# Minibinder substitutions against a Butyrivibrio PDZ domain-containing protein

The site on this PDZ domain-containing protein from Butyrivibrio posed a mixed chemical problem. A helical stretch presented proline, leucine and tryptophan side chains, while the neighboring strands offered small nonpolar residues, backbone groups and positive charges. An 86-residue helical minibinder had to meet both kinds of surface at once.

Target sequence, possibly one domain of the protein: MADGDMTMTYSAIVRDKDNRKIVRVKFERNGDSGPEVAEGLLPDCRIVSQNGFSTEEIKGLEEYLRGNLDDFMSKAKVISNPLKWL

Starting binder: SPEVAAEVELRAQEFAEYHANLEDELLRQRNKRLLRKLYAMSRSQRRTFARMYADPNVTEAQVEATSARFRQEILVLAKEIKAAAQ

Backbone model:
Amino acid sequence: MADGDMTMTYSAIVRDKDNRKIVRVKFERNGDSGPEVAEGLLPDCRIVSQNGFSTEEIKGLEEYLRGNLDDFMSKAKVISNPLKWL
Amino acid sequence: SPEVAAEVELRAQEFAEYHANLEDELLRQRNKRLLRKLYAMSRSQRRTFARMYADPNVTEAQVEATSARFRQEILVLAKEIKAAAQ
């Protein structure tokens, strides 16, 4: 599960094609046939690409993102604002 | 290489958000002098990333060194912005 061999990282805030603020998230784990990766977007809390995850696992990742959305967005905002680095 | 070009694009998006957050604060302060300074810096940093994106010979080490230099420029301006808020 998440505390096993799976890691999660998140980016600073960036802008998509519609100039909307997003954060990119990445889940990685070691699978039997090599690394398995799922990439998602916040605030939509959706996995937009993946290799090696089942449909049920993807639903679980999206629920996890929804349950932690405010925390991830707040942390990404700090990373992205140079006035908060001081 | 396509991996390095993708990294340059990501860095450029990150710095664009840094610039936007500094701009928001300077507009709030109505500080025309520092806004001009921000716009000159932003134009130069964006031009440099665009050049690196198009350069097939750019290396990951060069991207990191450029990013580190630009972060220092951002930090210096952020300090000036905070001082001007006093």

All structures and effects on binding described here were computational predictions, and none was measured. Each design was made from the baseline, the highest-ranked sequence up to that point, and compared with it. Residues belong to the binder unless marked as the target's.

1. Glu17Asp with Glu25Asp ranked far worse than the starting binder. On helix 1, Glu17 had formed salt bridges with target Arg15 and Lys21 and touched target Ile13, while Glu25 had rested against target Leu83. The design could not be placed reliably on the target. Aspartate keeps the charge but is one methylene shorter, so lost reach at either position was a plausible cause.

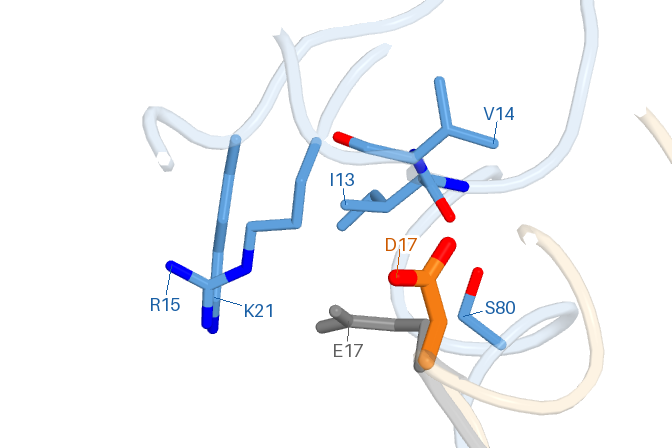
Glu17Asp near target Ile13, Arg15 and Lys21, with the old side chain in gray, the new one in orange and target residues in blue. In every panel, a dashed line is a polar contact in that particular model; the text counts only contacts that most of the models share.

2. Leu22Lys and Ile81Leu together were expected to reduce affinity sharply. Leu22 on helix 1 had covered target Pro82 and Leu83, and Ile81 on helix 3 had met the same leucine. No dependable binding mode emerged. A charge on this nonpolar patch seemed more disruptive than an exchange of isomers, although the two were not separated.

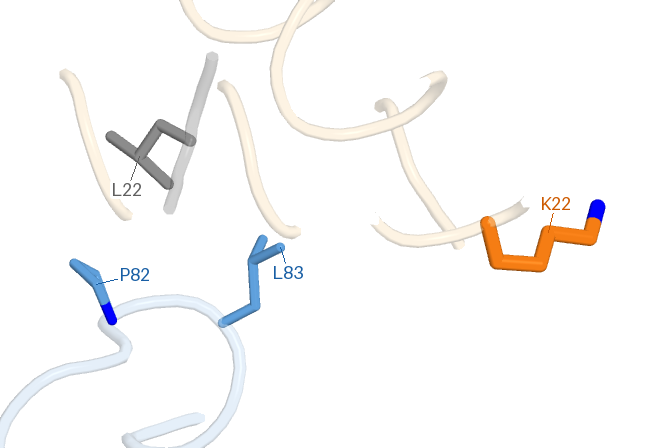
Leu22Lys beside target Pro82 and Leu83.

3. Arg71Ser ranked far better and became the baseline. This helix 3 position only grazed target Trp85, before and after. The differences appeared on helix 1, where Leu10 gained contact with target Ser11, and Glu14 settled against target Ala12 and hydrogen-bonded to its backbone. Meanwhile, Glu17 lost its salt bridge to target Lys21. The binder may have seated itself a little differently, but the contacts at position 71 did not explain the gain.

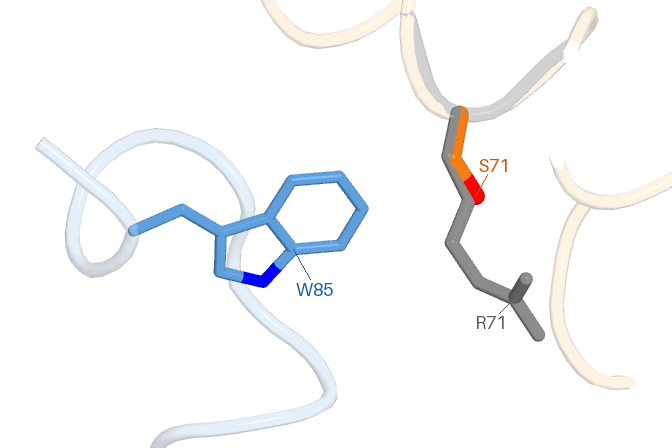
Arg71Ser next to target Trp85.

4. Combining Leu10Met, Glu17Pro, Ile74Arg and Lys82His gave a much worse ranking, with no credible complex. In the baseline, Leu10 lay against target Ser11, Val14 and Arg24, and Glu17 made only glancing contact. Ile74 covered target Pro82 and Trp85, while Lys82 lay along target Leu83 and Leu86 and hydrogen-bonded to the backbone of the former. Proline could have distorted helix 1, and arginine could have brought charge onto a nonpolar surface, but no single substitution could be blamed.

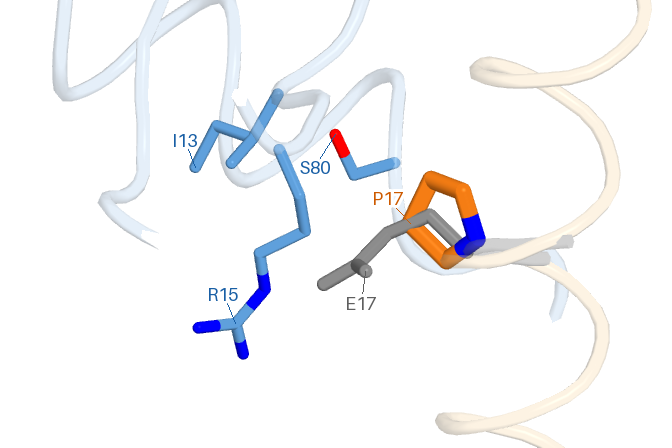
Glu17Pro with target Ile13, Arg15 and Ser80.

5. A large loss of affinity was predicted for Tyr18Gln, Leu22Ile, Tyr53Asp and Ser71Arg. Tyr18 on helix 1 had spanned target Ala12, Ser80, Pro82 and Trp85, next to the contact of Leu22 with target Pro82 and Leu83. Ser71 had scarcely reached the target, and Tyr53 on helix 2 had made no lasting contact. With the new placement uncertain, the cause remained open: poorer nonpolar packing at 18 and 22 was one candidate, and a disturbed binder fold around 53 was another.

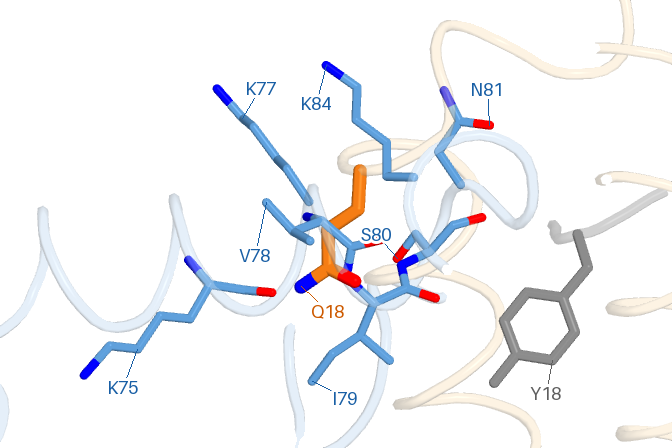
Tyr18Gln shown with target residues including Ile79, Ser80 and Asn81.

6. Ala20Arg with Ile74Ala was expected to enhance affinity, and both were carried forward. Ala20 on helix 1 had not engaged the target, whereas Arg20 lay against target Arg15 despite their like charges. Ala74 kept contact with target Pro82 but gave up target Trp85, which Ser71 now met more fully. Glu17 also closed onto target Ile13, and Ala78 onto target Leu83. A smaller residue at 74 may have let helix 3 sit closer, though the credit belonged to the pair.

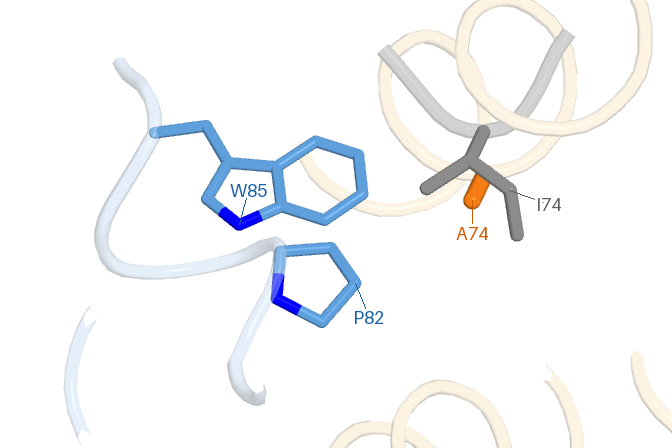
Ile74Ala beside target Pro82 and Trp85.

7. Tyr18Gly alone ranked far worse than the new baseline. It removed a side chain that had lain across target Ser80, Pro82 and Trp85, and the binder no longer had a well-defined position. Glycine offers no cover for those residues and also favors helices poorly, so both packing and helix stability may have suffered.

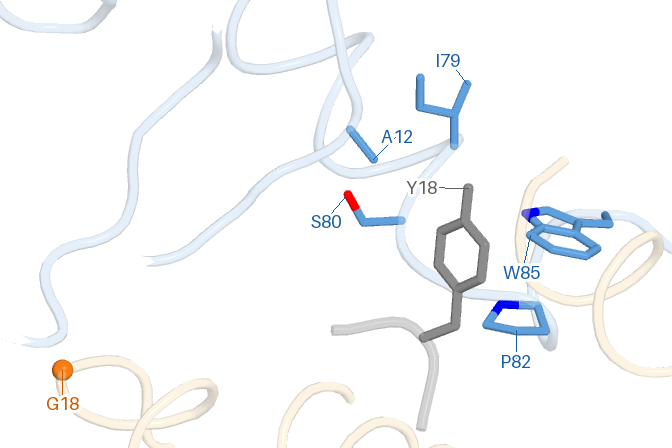
Tyr18Gly with target Ala12, Ile79, Ser80, Pro82 and Trp85.

8. Leu22Asn was expected to reduce affinity greatly. Leucine had sat on target Pro82 and Leu83, and the asparagine design yielded no trustworthy complex. Because asparagine is broadly similar in size but polar, this single substitution suggested a need for nonpolar packing at 22, consistent with the lysine in design 2.

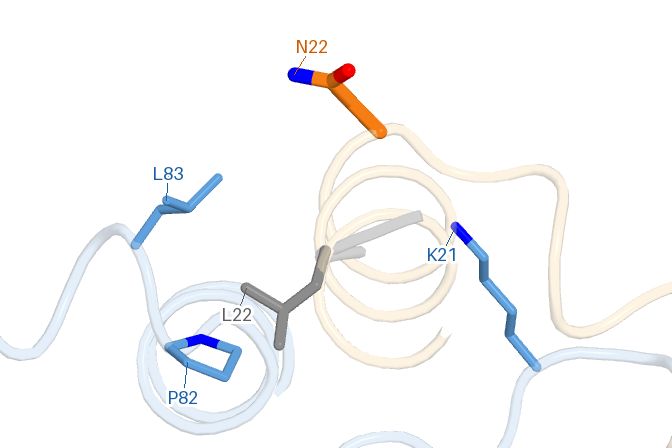
Leu22Asn with target Lys21, Pro82 and Leu83.

9. Tyr18Met paired with Arg20Gly also ranked far worse. The pair replaced the ring that met target Ser80, Pro82 and Trp85 and removed the side chain beside target Arg15. New contacts could not be assigned with confidence. Either change might have been responsible, including through a loosening of helix 1 by glycine.

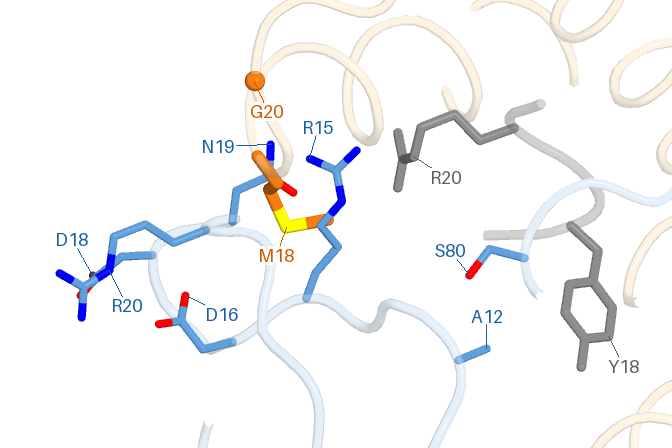
Tyr18Met and Arg20Gly with target residues including Ala12, Arg15 and Ser80.

10. With Leu10Lys, predicted affinity fell steeply. Leu10 had touched target Arg24 in this baseline, and the lysine design found no reliable placement. A positive charge near that arginine was probably unfavorable, as was the loss of a nonpolar side chain against the target's strands.

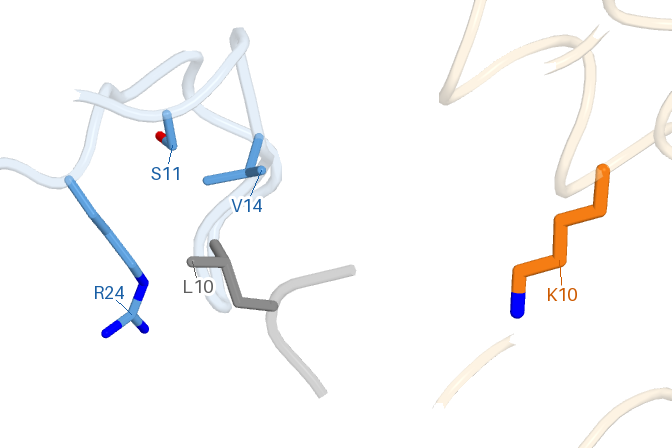
Leu10Lys near target Ser11, Val14 and Arg24.

11. Glu7Leu, Tyr18Met, Ser71Arg and Ala85Gly together ranked better, and all four entered the baseline. Met18 retained the tyrosine's contacts with target Pro82 and Trp85, though not target Ser80, and Arg71 met target Trp85 as serine had. Positions 7 and 85 had no persistent target contact in either form, and Lys82 lost its hydrogen bond to the backbone of target Leu83. These contacts did not account for the improvement. Methionine was evidently acceptable at 18 here, which cast suspicion on Arg20Gly in design 9, and the return of Arg71 suggested that its cost depended on the surrounding sequence.

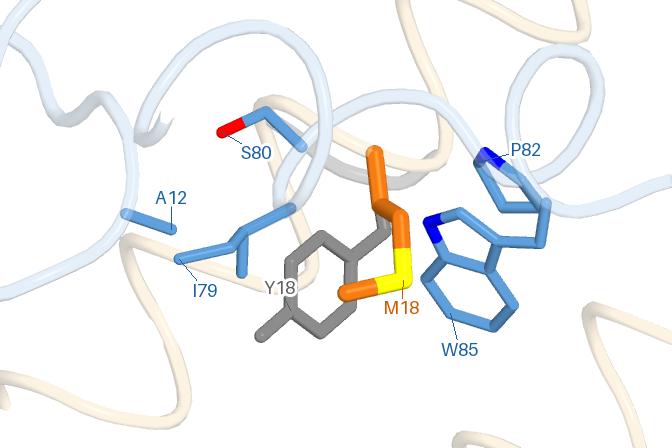
Tyr18Met with target Ala12, Ile79, Ser80, Pro82 and Trp85.

12. Ala78Phe ranked far worse. Alanine on helix 3 had fitted against target Pro82 and Leu83, and phenylalanine kept both contacts while also reaching target Leu86. However, Leu22 and Ile81 both lost hold of target Leu83. The ring appeared to act as a wedge, gaining a contact of its own at the expense of its neighbors.

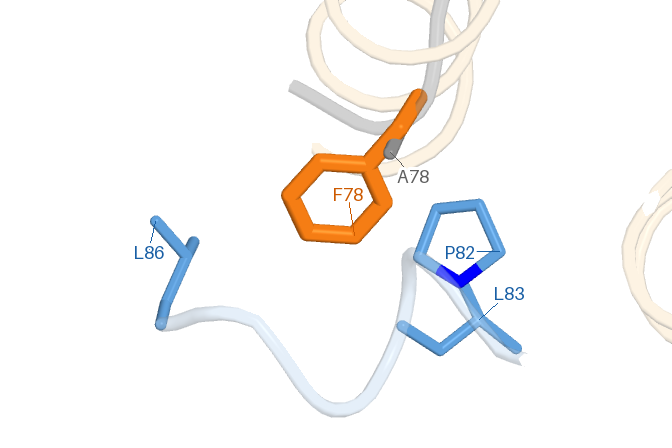
Ala78Phe among target Pro82, Leu83 and Leu86.

13. Pro2Ala, Gln62Glu, Leu77Phe and Lys82Leu left the ranking essentially unchanged, so the baseline was kept. The first three positions had no consistent contact with the target before or after. Leu82 lay against target Leu83 and Leu86 just as lysine had, and Ala74 picked up target Trp85. This suggested that Lys82 contributed mainly through the hydrocarbon part of its side chain.

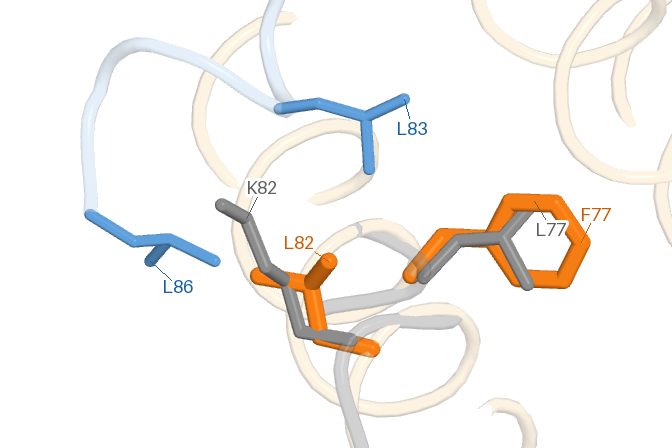
Lys82Leu and Leu77Phe with target Leu83 and Leu86.

14. The set of Leu10Phe, Glu14Gly, Asn21Glu and Ala74Leu was expected to reduce affinity substantially. Phe10 added target Val14 and Arg24 to the existing contact with target Ser11, and Leu74 met target Pro82 as alanine had. Gly14 lost the glutamate's packing and its hydrogen bond to the backbone of target Ala12, only brushing target Ile13 and Val14. On the same helix, Glu21 stayed against target Asn81 and hydrogen-bonded to it, but gave up the bond from Asn21 to the backbone of target Ser80. The lost backbone bonds offered a likely explanation, though neither was tested alone.

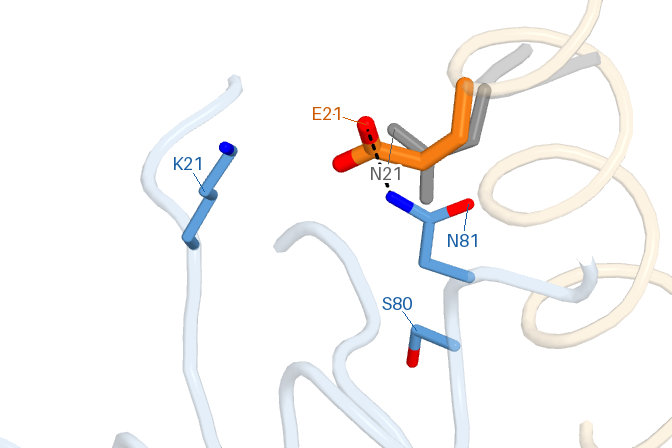
Binder substitution Asn21Glu near target Lys21, Ser80 and Asn81.

15. A much worse ranking followed Arg71Thr with Ala78Ile. Thr71 preserved the contact with target Trp85, while Ile78 kept target Pro82 but lost target Leu83. Lys82 regained its hydrogen bond to that leucine's backbone, which was not enough to compensate. Crowding at 78 would agree with design 12, although two β-branched residues might also have strained helix 3.

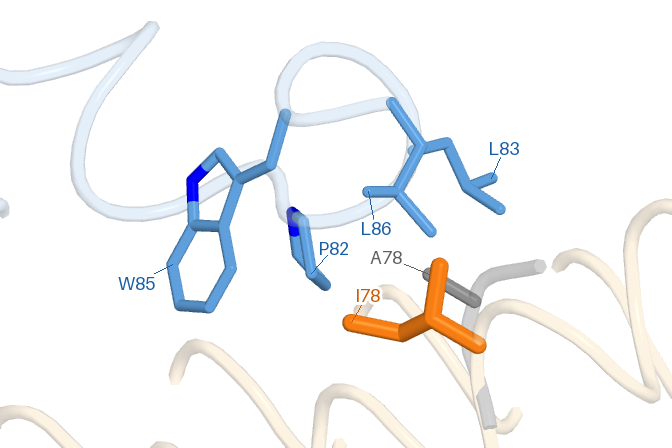
Ala78Ile with target Pro82, Leu83, Trp85 and Leu86.

16. Arg20Glu, Asn21Thr, Ala78Leu and Ile81Trp ranked far worse as a group, and no convincing complex formed. Arg20 had been near target Arg15, and Asn21 had bonded to the backbone of target Ser80. Ala78 had touched target Pro82 and shared target Leu83 with Ile81. Glutamate at 20 might have attracted the target's arginine, but any benefit was presumably outweighed by added bulk at 78 and 81 or by the change at 21.

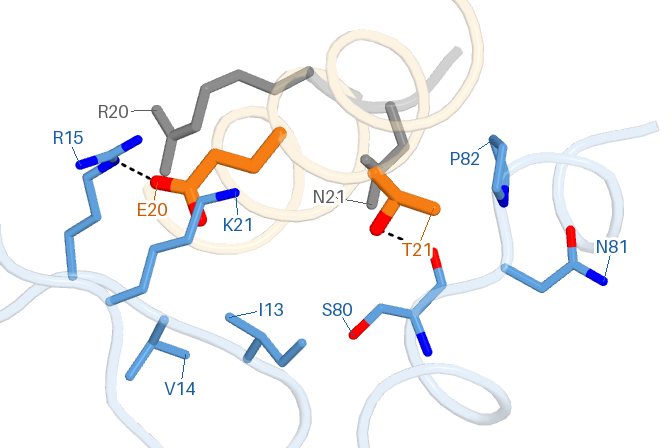
Asn21Thr and Arg20Glu with target residues including Arg15, Ser80 and Asn81.

Design 11 was the best overall. It ranked far better than the starting binder, and its interface was predicted with confidence. Its net substitutions were Glu7Leu, Tyr18Met, Ala20Arg, Ile74Ala and Ala85Gly, since position 71 had returned to arginine.

Final binder: SPEVAALVELRAQEFAEMHRNLEDELLRQRNKRLLRKLYAMSRSQRRTFARMYADPNVTEAQVEATSARFRQEALVLAKEIKAAGQ

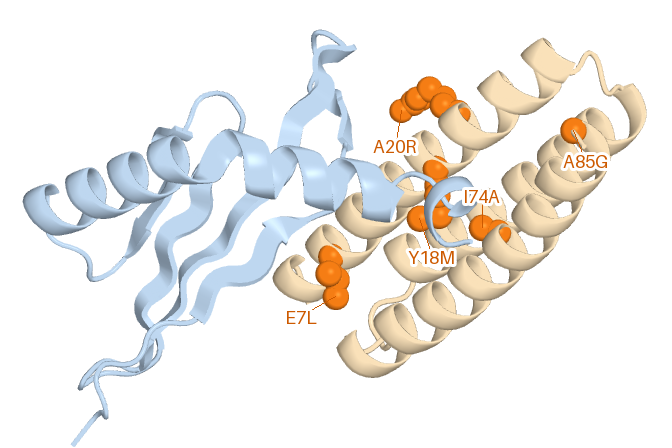
The whole final complex, with the target in pale blue, the binder in pale orange and side chains that differ from the start as orange spheres.

The predictions favored a close nonpolar fit around target Pro82, Leu83, Trp85 and Leu86. On helix 1, this meant leucine at 22 and a sizeable, largely hydrophobic residue at 18, either tyrosine or, in a suitable background, methionine. On helix 3, it meant a small residue at 78, supported by Leu75, Ile81 and the long side chains at 79 and 82, with lysine or leucine accepted at 82. Alanine at 74 was favored as part of a pair, while 71 showed no consistent preference.

Along the rest of helix 1, the favored design kept nonpolar Leu10 against the target's strands, Glu14 and Asn21 bonded to the backbone of target Ala12 and Ser80, and Glu17 paired with target Arg15. The evidence for these polar residues came from combined substitutions. Single substitutions gave the clearest things to avoid for predicted affinity: lysine at 10, glycine at 18, a polar side chain at 22 and a bulky one at 78.